Fitting a minibinder to a protein adenylyltransferase

The site on this protein adenylyltransferase poses a problem of mixed chemistry: helical leucines lie beside lysine, arginine and glutamate side chains. Nonpolar groups generally benefit from being shielded from water, whereas charges are costly to bury without a partner. All the structures here were modelled, so every effect on binding should be read as a prediction rather than a measurement.

The target sequence was: MNEQMRSAREKVRGILQKNGIKRAAFFGSIVRGEMTDESDIDILIEFEGRKSLLDLAGLKLDLEDALQRRVDLLTYRSLHPMLKDRILAEQVQIL

The starting binder, 64 residues long, was: SAESEFFTEEDKKRIRKLIPVLERQLEEAERQAAEAGDEDREEIERLARRIRRRIEALKWALRQ

Here is the predicted structure of the unmutated complex.
Amino acid sequence: MNEQMRSAREKVRGILQKNGIKRAAFFGSIVRGEMTDESDIDILIEFEGRKSLLDLAGLKLDLEDALQRRVDLLTYRSLHPMLKDRILAEQVQIL
Amino acid sequence: SAESEFFTEEDKKRIRKLIPVLERQLEEAERQAAEAGDEDREEIERLARRIRRRIEALKWALRQ
């Protein structure tokens, strides 16, 4: 795990746990060591139980505030079939 | 397919009603920022950015 990932994990772990996230992982440029100042942080999540769309929007905003960057949130169920194998193969666990 | 979604049509209806309210608030904040003196403008612009981020997050959520 590179230093950016470790730092980001420390900042978001509590927020994810407080919001009922069952599991979460980084993927994308942060795991490949390819982040720029303009890169979003990509996070894959699975909710524990039922959540509203307002909960999902609030979580995105809380993560962005903690990371001071744009965050792309995906759920495991929403992974596009063409991207799924690569994302699952490269993911690095947060929770 | 409906069983696999966490989100109901009622959730979507609530968000669709909220977005125009927030868009009107954003427009007003942007108008006030354009008319403000220097010391007030930064505060109003910060509010506008928060409203814009909320609108973007809600629109993103509707696509989930």

This design, the current lead at the outset, had no reliable placement on the target. A script chose the edits.

Round 1 put tyrosine in place of the binder's loop residue Phe7 and leucine in place of Trp60 in its second helix. Neither old residue had assignable contacts. The pair was expected to hurt binding. The variant also lacked a reliable placement, leaving the reason unclear.

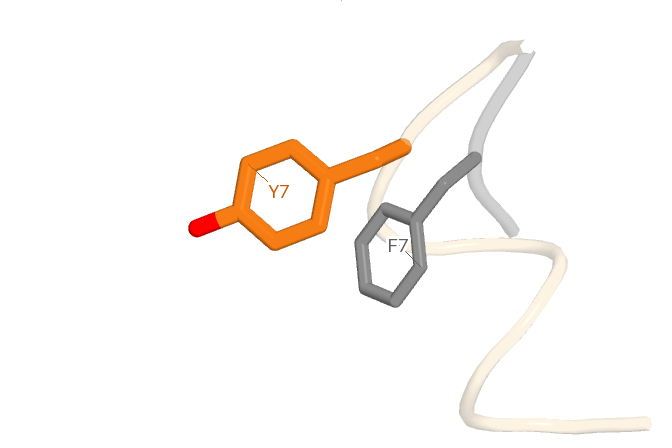
Tyrosine (orange) in place of Phe7 (gray), with the old binder laid onto the new pose and no target residue, otherwise blue, near enough to draw. Dashes in these pictures mark polar contacts in a single prediction; the discussion ignores those that don't recur across predictions.

Round 2 tried valine in place of Leu18 in the binder's first helix and isoleucine in place of Arg54 in its second, neither with known partners. The modelled interaction got weaker, with no trustworthy contacts to explain why.

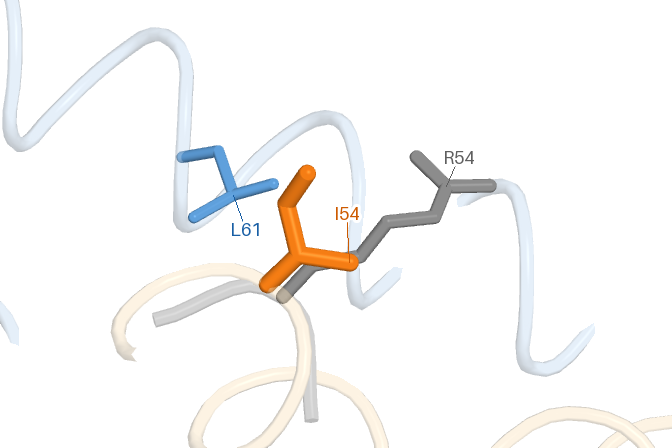
Isoleucine in place of Arg54, with target Leu61.

Round 3 combined leucine in place of Trp60 with tyrosine in place of Ala61, binder neighbours whose contacts were undefined. The variant was predicted to bind more weakly. Its position remained too uncertain to interpret.

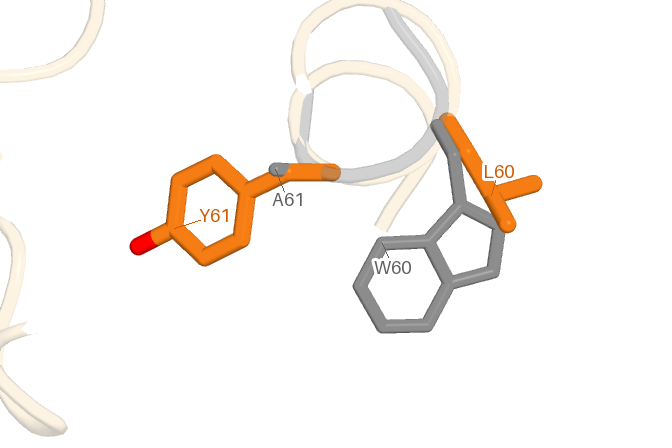
Leucine in place of Trp60 and tyrosine in place of Ala61, with the old binder laid onto the new pose and no target residue within drawing range.

Round 4 put valine in place of both Leu58 and Trp60 on the still unplaced binder. This was expected to hurt. Both edits removed nonpolar surface, but without dependable docking that explanation was only a guess.

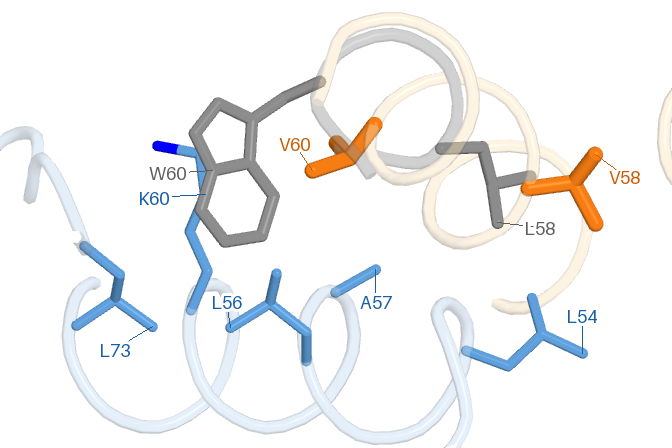
Valine in place of Leu58 and Trp60, with target Leu54, Leu56, Ala57, Lys60 and Leu73.

Round 5 placed glutamate in place of Arg53 and glutamine in place of Glu56, second-helix residues with no established partners. Predicted binding weakened. Again no clear arrangement emerged, and the starting design remained the current lead.

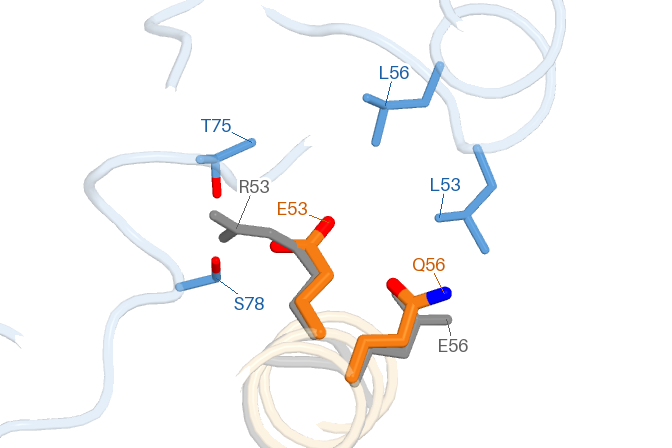
Glutamate in place of Arg53 and glutamine in place of Glu56, with the old binder laid onto the new pose beside target Leu53, Leu56, Thr75 and Ser78.

Round 6 tried glutamine in place of the binder's loop residue Phe6 and valine in place of its second-helix Ala57, both without assignable contacts. The variant was predicted to bind more tightly and became the current lead. It now had a credible placement: Val57 rested against target Ala57, Lys60 and Leu61, while Gln6 grazed target Arg50. Valine's extra methyl groups plausibly filled space over the target helix, although neither edit was tested alone.

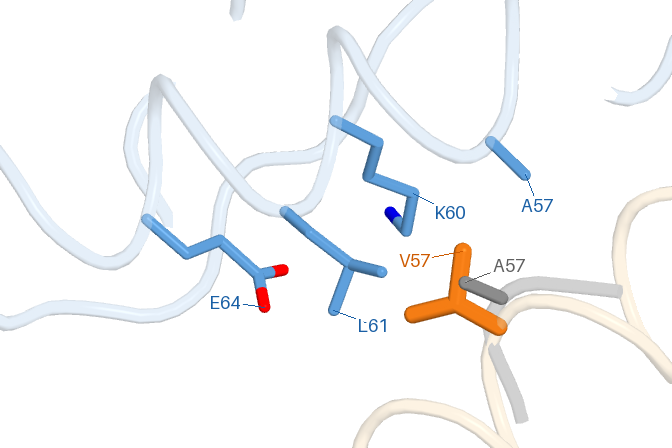
Valine in place of binder Ala57, with target Ala57, Lys60, Leu61 and Glu64.

Round 7 put tyrosine in place of Leu58, a second-helix residue that only brushed target Leu54 and Ala57. The modelled interaction got stronger, and the edit was kept. Tyr58 packed against both residues, and binder Leu18 gained contact with target Leu54. The longer aromatic side chain probably closed a gap, helping both binder helices meet the same leucine.

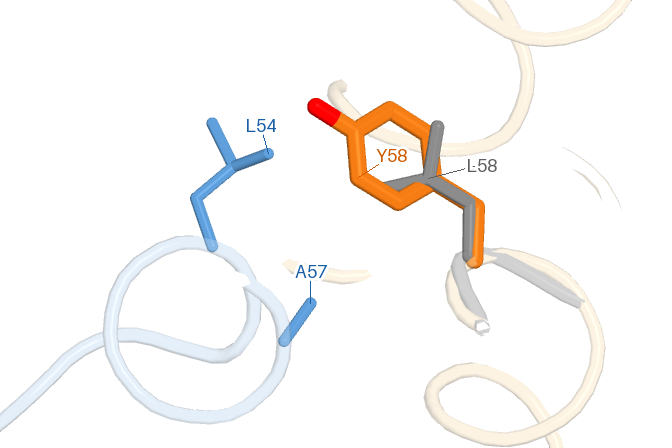
Tyrosine in place of Leu58, with target Leu54 and Ala57.

Round 8 paired threonine in place of Phe7, which lay against target Ser52, Leu53 and Leu56, with tyrosine in place of Arg54, which lay against target Leu61. The edits were expected to hurt badly. The binder lost its defined placement. Threonine may have covered too little of the leucines, or a rigid ring may have fitted poorly where arginine could bend.

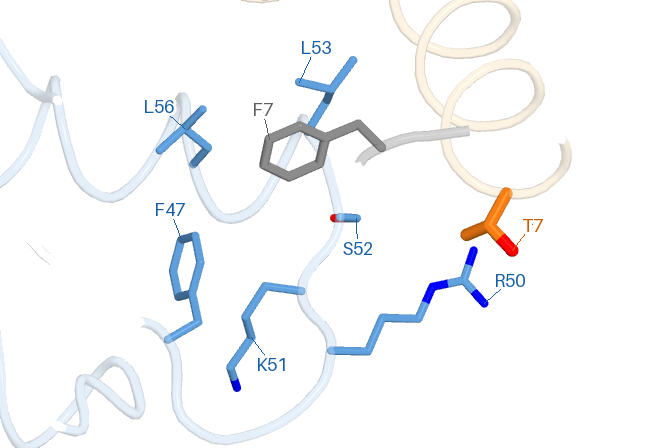
Threonine in place of Phe7, with the variant laid onto the earlier pose near target Phe47, Ser52, Leu53 and Leu56.

Round 9 tested glutamate in place of Arg53. This binder arginine formed a salt bridge with target Glu64 and leaned on target Arg70, despite the nearby positive charges of that residue and target Lys60. The variant was predicted to bind far more weakly. Glu53 merely grazed target Leu61. Reversing the charge removed the salt bridge and probably introduced repulsion from Glu64, outweighing any benefit from the positive neighbours.

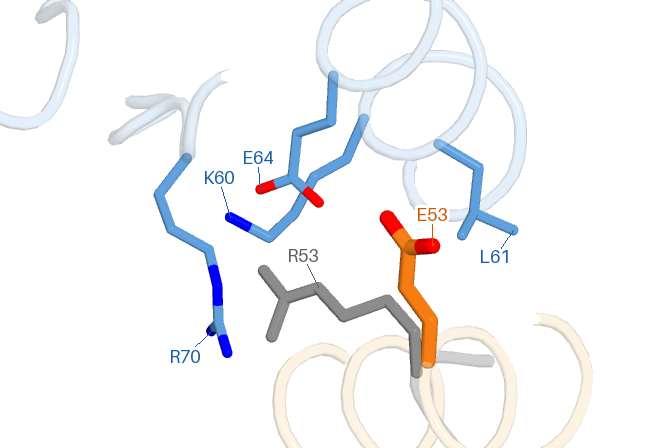
Glutamate in place of Arg53, with target Lys60, Leu61, Glu64 and Arg70.

Round 10 put proline in place of the binder's loop residue Thr8, which skimmed target Arg50, and glutamate in place of Ala61, which skimmed target Leu53 and Ala57. The modelled interaction got much weaker, and the placement became unreliable. A charge beside nonpolar surface could have been costly, as could proline's restriction of the loop.

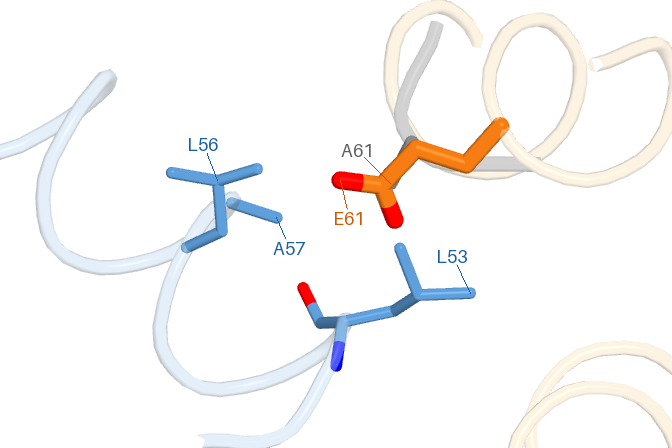
Glutamate in place of Ala61, with target Leu53, Leu56 and Ala57.

Round 11 tried valine in place of Phe7, the ring on target Ser52, Leu53 and Leu56, and lysine in place of Arg53, the partner of target Glu64. Predicted binding fell sharply, and no dependable contacts remained. Keeping one position nonpolar and the other positive was insufficient, suggesting that reach or shape mattered at one or both.

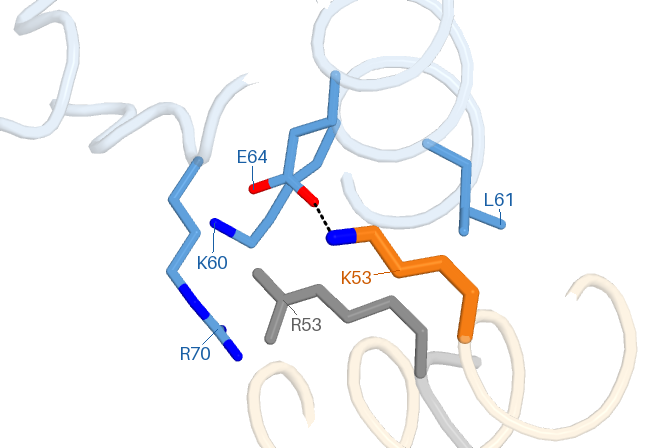
Lysine in place of Arg53, with target Lys60, Leu61, Glu64 and Arg70.

Round 12 put valine in place of Ile15, a first-helix residue against target Leu53 and Leu54, and methionine in place of Arg54, against target Leu61. This was expected to hurt. Val15 kept both partners, but Met54 hardly reached Leu61. Binder Arg53 gained a salt bridge with target Asp65 while losing its packing against target Arg70 and its proximity to target Lys60. Looser packing along the second helix seemed the likelier cause.

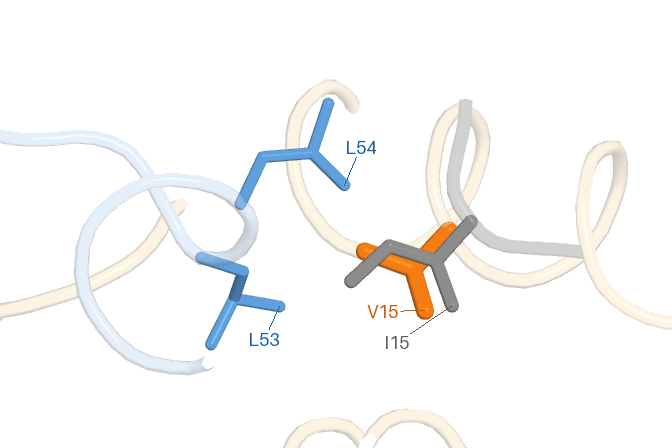
Valine in place of Ile15, with target Leu53 and Leu54.

Round 13 combined tyrosine in place of Phe7 with valine in place of Ile15. Between them, the old residues covered target Ser52, Leu53, Leu54 and Leu56. The variant was predicted to bind more tightly and became the current lead. Both positions kept their partners, so the contacts did not explain the gain. Tyrosine had been part of a losing pair in round 1, a reminder that an edit is judged together with its companion and background.

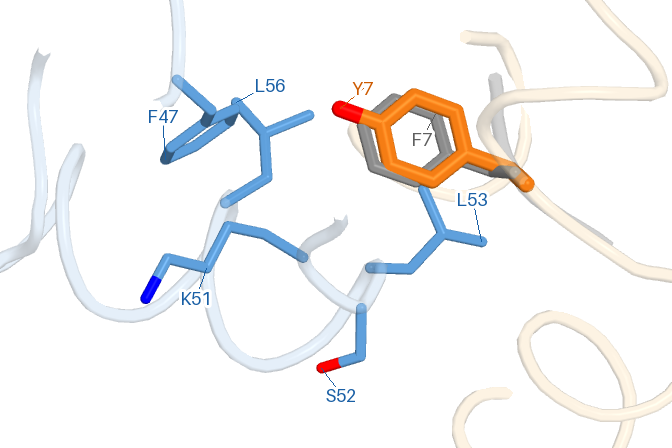
Tyrosine in place of Phe7, with target Phe47, Lys51, Ser52, Leu53 and Leu56.

Round 14 tried aspartate in place of the binder's loop residue Ala2, which brushed target Arg77, and tryptophan in place of Val57, seated against target Ala57, Lys60 and Leu61. The modelled interaction became far weaker, with no settled placement. Tryptophan was probably too bulky between the helices, though aspartate may have contributed.

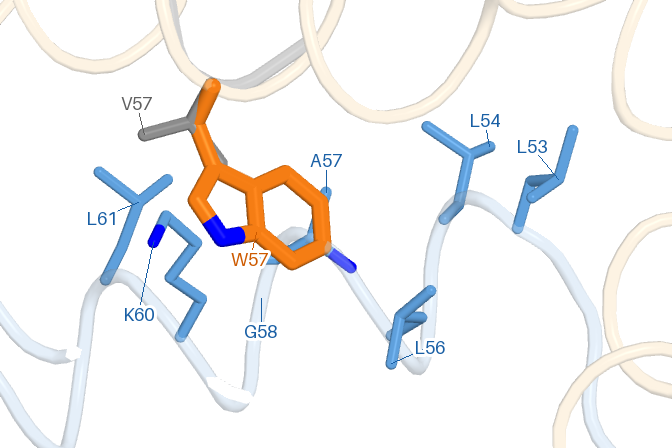
Tryptophan in place of Val57, with the variant laid onto the earlier pose near target Leu56, Ala57, Lys60 and Leu61.

Round 15 put phenylalanine in place of Lys12, a first-helix residue against target Leu53, and glutamate in place of Trp60, which covered target Leu56, Lys60 and Leu73. The pair was expected to hurt greatly. The binder could no longer be positioned reliably. Exchanging a broad ring for a small acid beside two leucines probably cost more than any attraction to target Lys60 could repay.

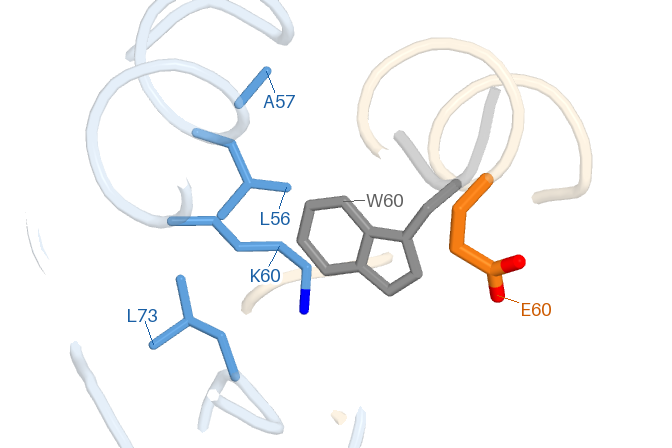
Glutamate in place of Trp60, with the variant laid onto the earlier pose near target Leu56, Ala57, Lys60 and Leu73.

Round 16 paired serine in place of Gln6, which lightly touched target Arg50, Lys51 and Arg77, with tryptophan in place of Arg54, against target Leu61. The variant was predicted to bind much more weakly, and its docking was uncertain. As in round 8, a ring at binder position 54 may have fitted poorly, but it was again accompanied by another edit.

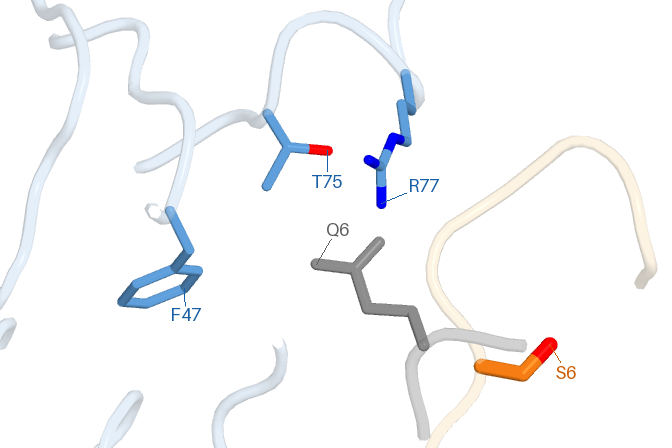
Serine in place of Gln6, with target Phe47, Thr75 and Arg77.

Round 17 put glutamate in place of Arg53, still bridged to target Glu64, and glutamine in place of Glu56, which grazed target Arg70. The modelled interaction weakened greatly. Glu53 only brushed target Leu61, and Gln56 had no steady partner. The resemblance to round 9 suggested that the charge reversal was enough to explain the loss.

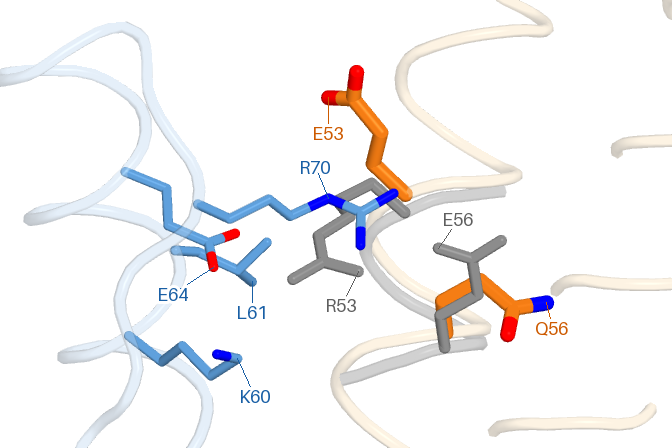
Glutamate in place of Arg53 and glutamine in place of Glu56, with target Lys60, Leu61, Glu64 and Arg70.

Round 18 tried phenylalanine in place of Lys12, against target Leu53, and valine in place of Ala48, a second-helix residue without steady target contact. The edits were expected to help, and both were kept. Phe12 rested on the same leucine, while Val48 stayed off the interface. A nonpolar ring plausibly suited leucine better than lysine did, although an indirect effect of valine could not be excluded. This also pointed toward the Trp60 edit as the trouble in round 15.

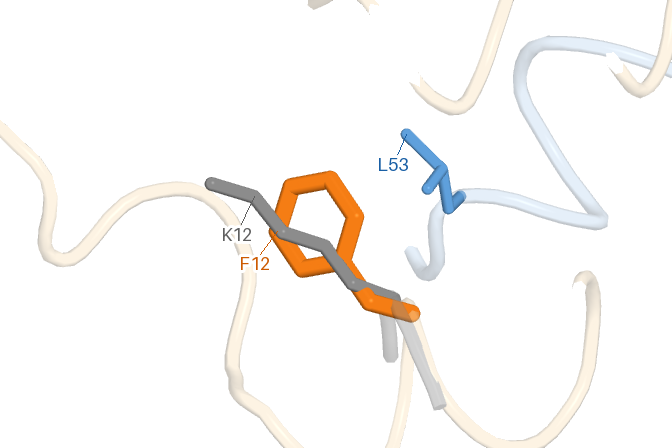
Phenylalanine in place of Lys12, with target Leu53.

Round 19 put methionine in place of Leu18, against target Leu54, and isoleucine in place of Tyr58, against target Leu54 and Ala57. The variant was predicted to bind far more weakly. Met18 kept its contact, but Ile58 scarcely reached either partner, much like the original leucine. Losing the ring's reach was the likely cause.

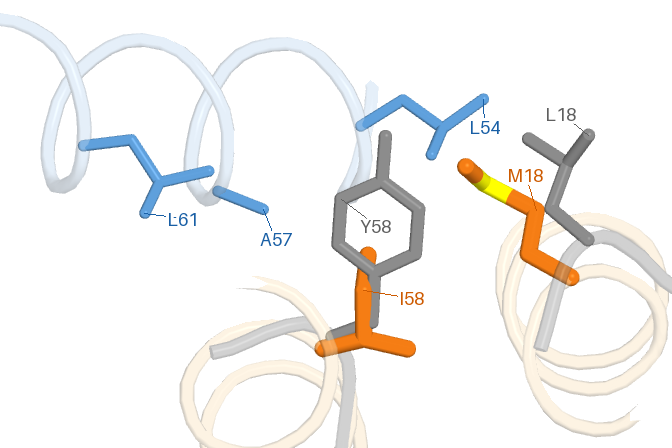
Isoleucine in place of Tyr58 and methionine in place of Leu18, with target Leu54, Ala57 and Leu61.

The best design came from round 18 and carried Gln6, Tyr7, Phe12, Val15, Val48, Val57 and Tyr58. It had a confidently modelled interface and was predicted to bind far more tightly than the start.

Its sequence was: SAESEQYTEEDFKRVRKLIPVLERQLEEAERQAAEAGDEDREEIERLVRRIRRRIEVYKWALRQ

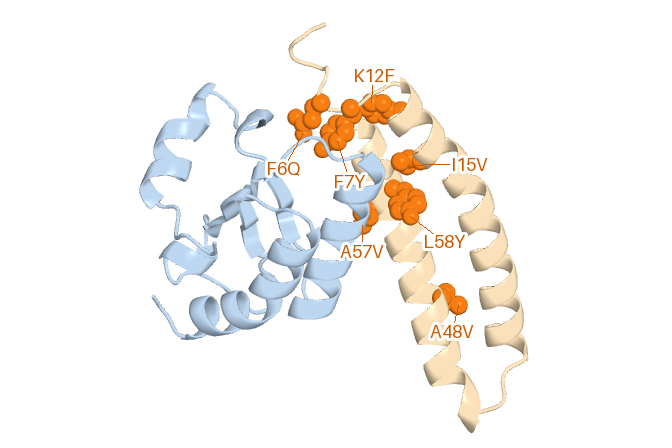
The final complex, with the target pale blue, the binder pale orange and side chains that differ from the start as orange spheres.

Overall, the predictions favored a binder that covered target Leu53 and Leu54 with largely nonpolar surface. Binder Tyr7, Asp11 and Phe12 met Leu53, binder Arg14, Leu18 and Tyr58 met Leu54, and Val15 spanned both. Aromatic rings were favored at binder positions 7, 12 and 58, though only Tyr58 was tested alone. Further along, the favored arrangement had compact Val57 against the target helix, broad Trp60 over target Leu56 and Lys60, flexible Arg54 on target Leu61, and Arg53 paired with target Glu64.

The predictions argued most directly against an acid at binder position 53. Less certainly, because the edits came in pairs, they disfavored smaller side chains at binder positions 7, 58 and 60, bulky rings at 54 and 57, and acids at 60 and 61, beside the target's leucines.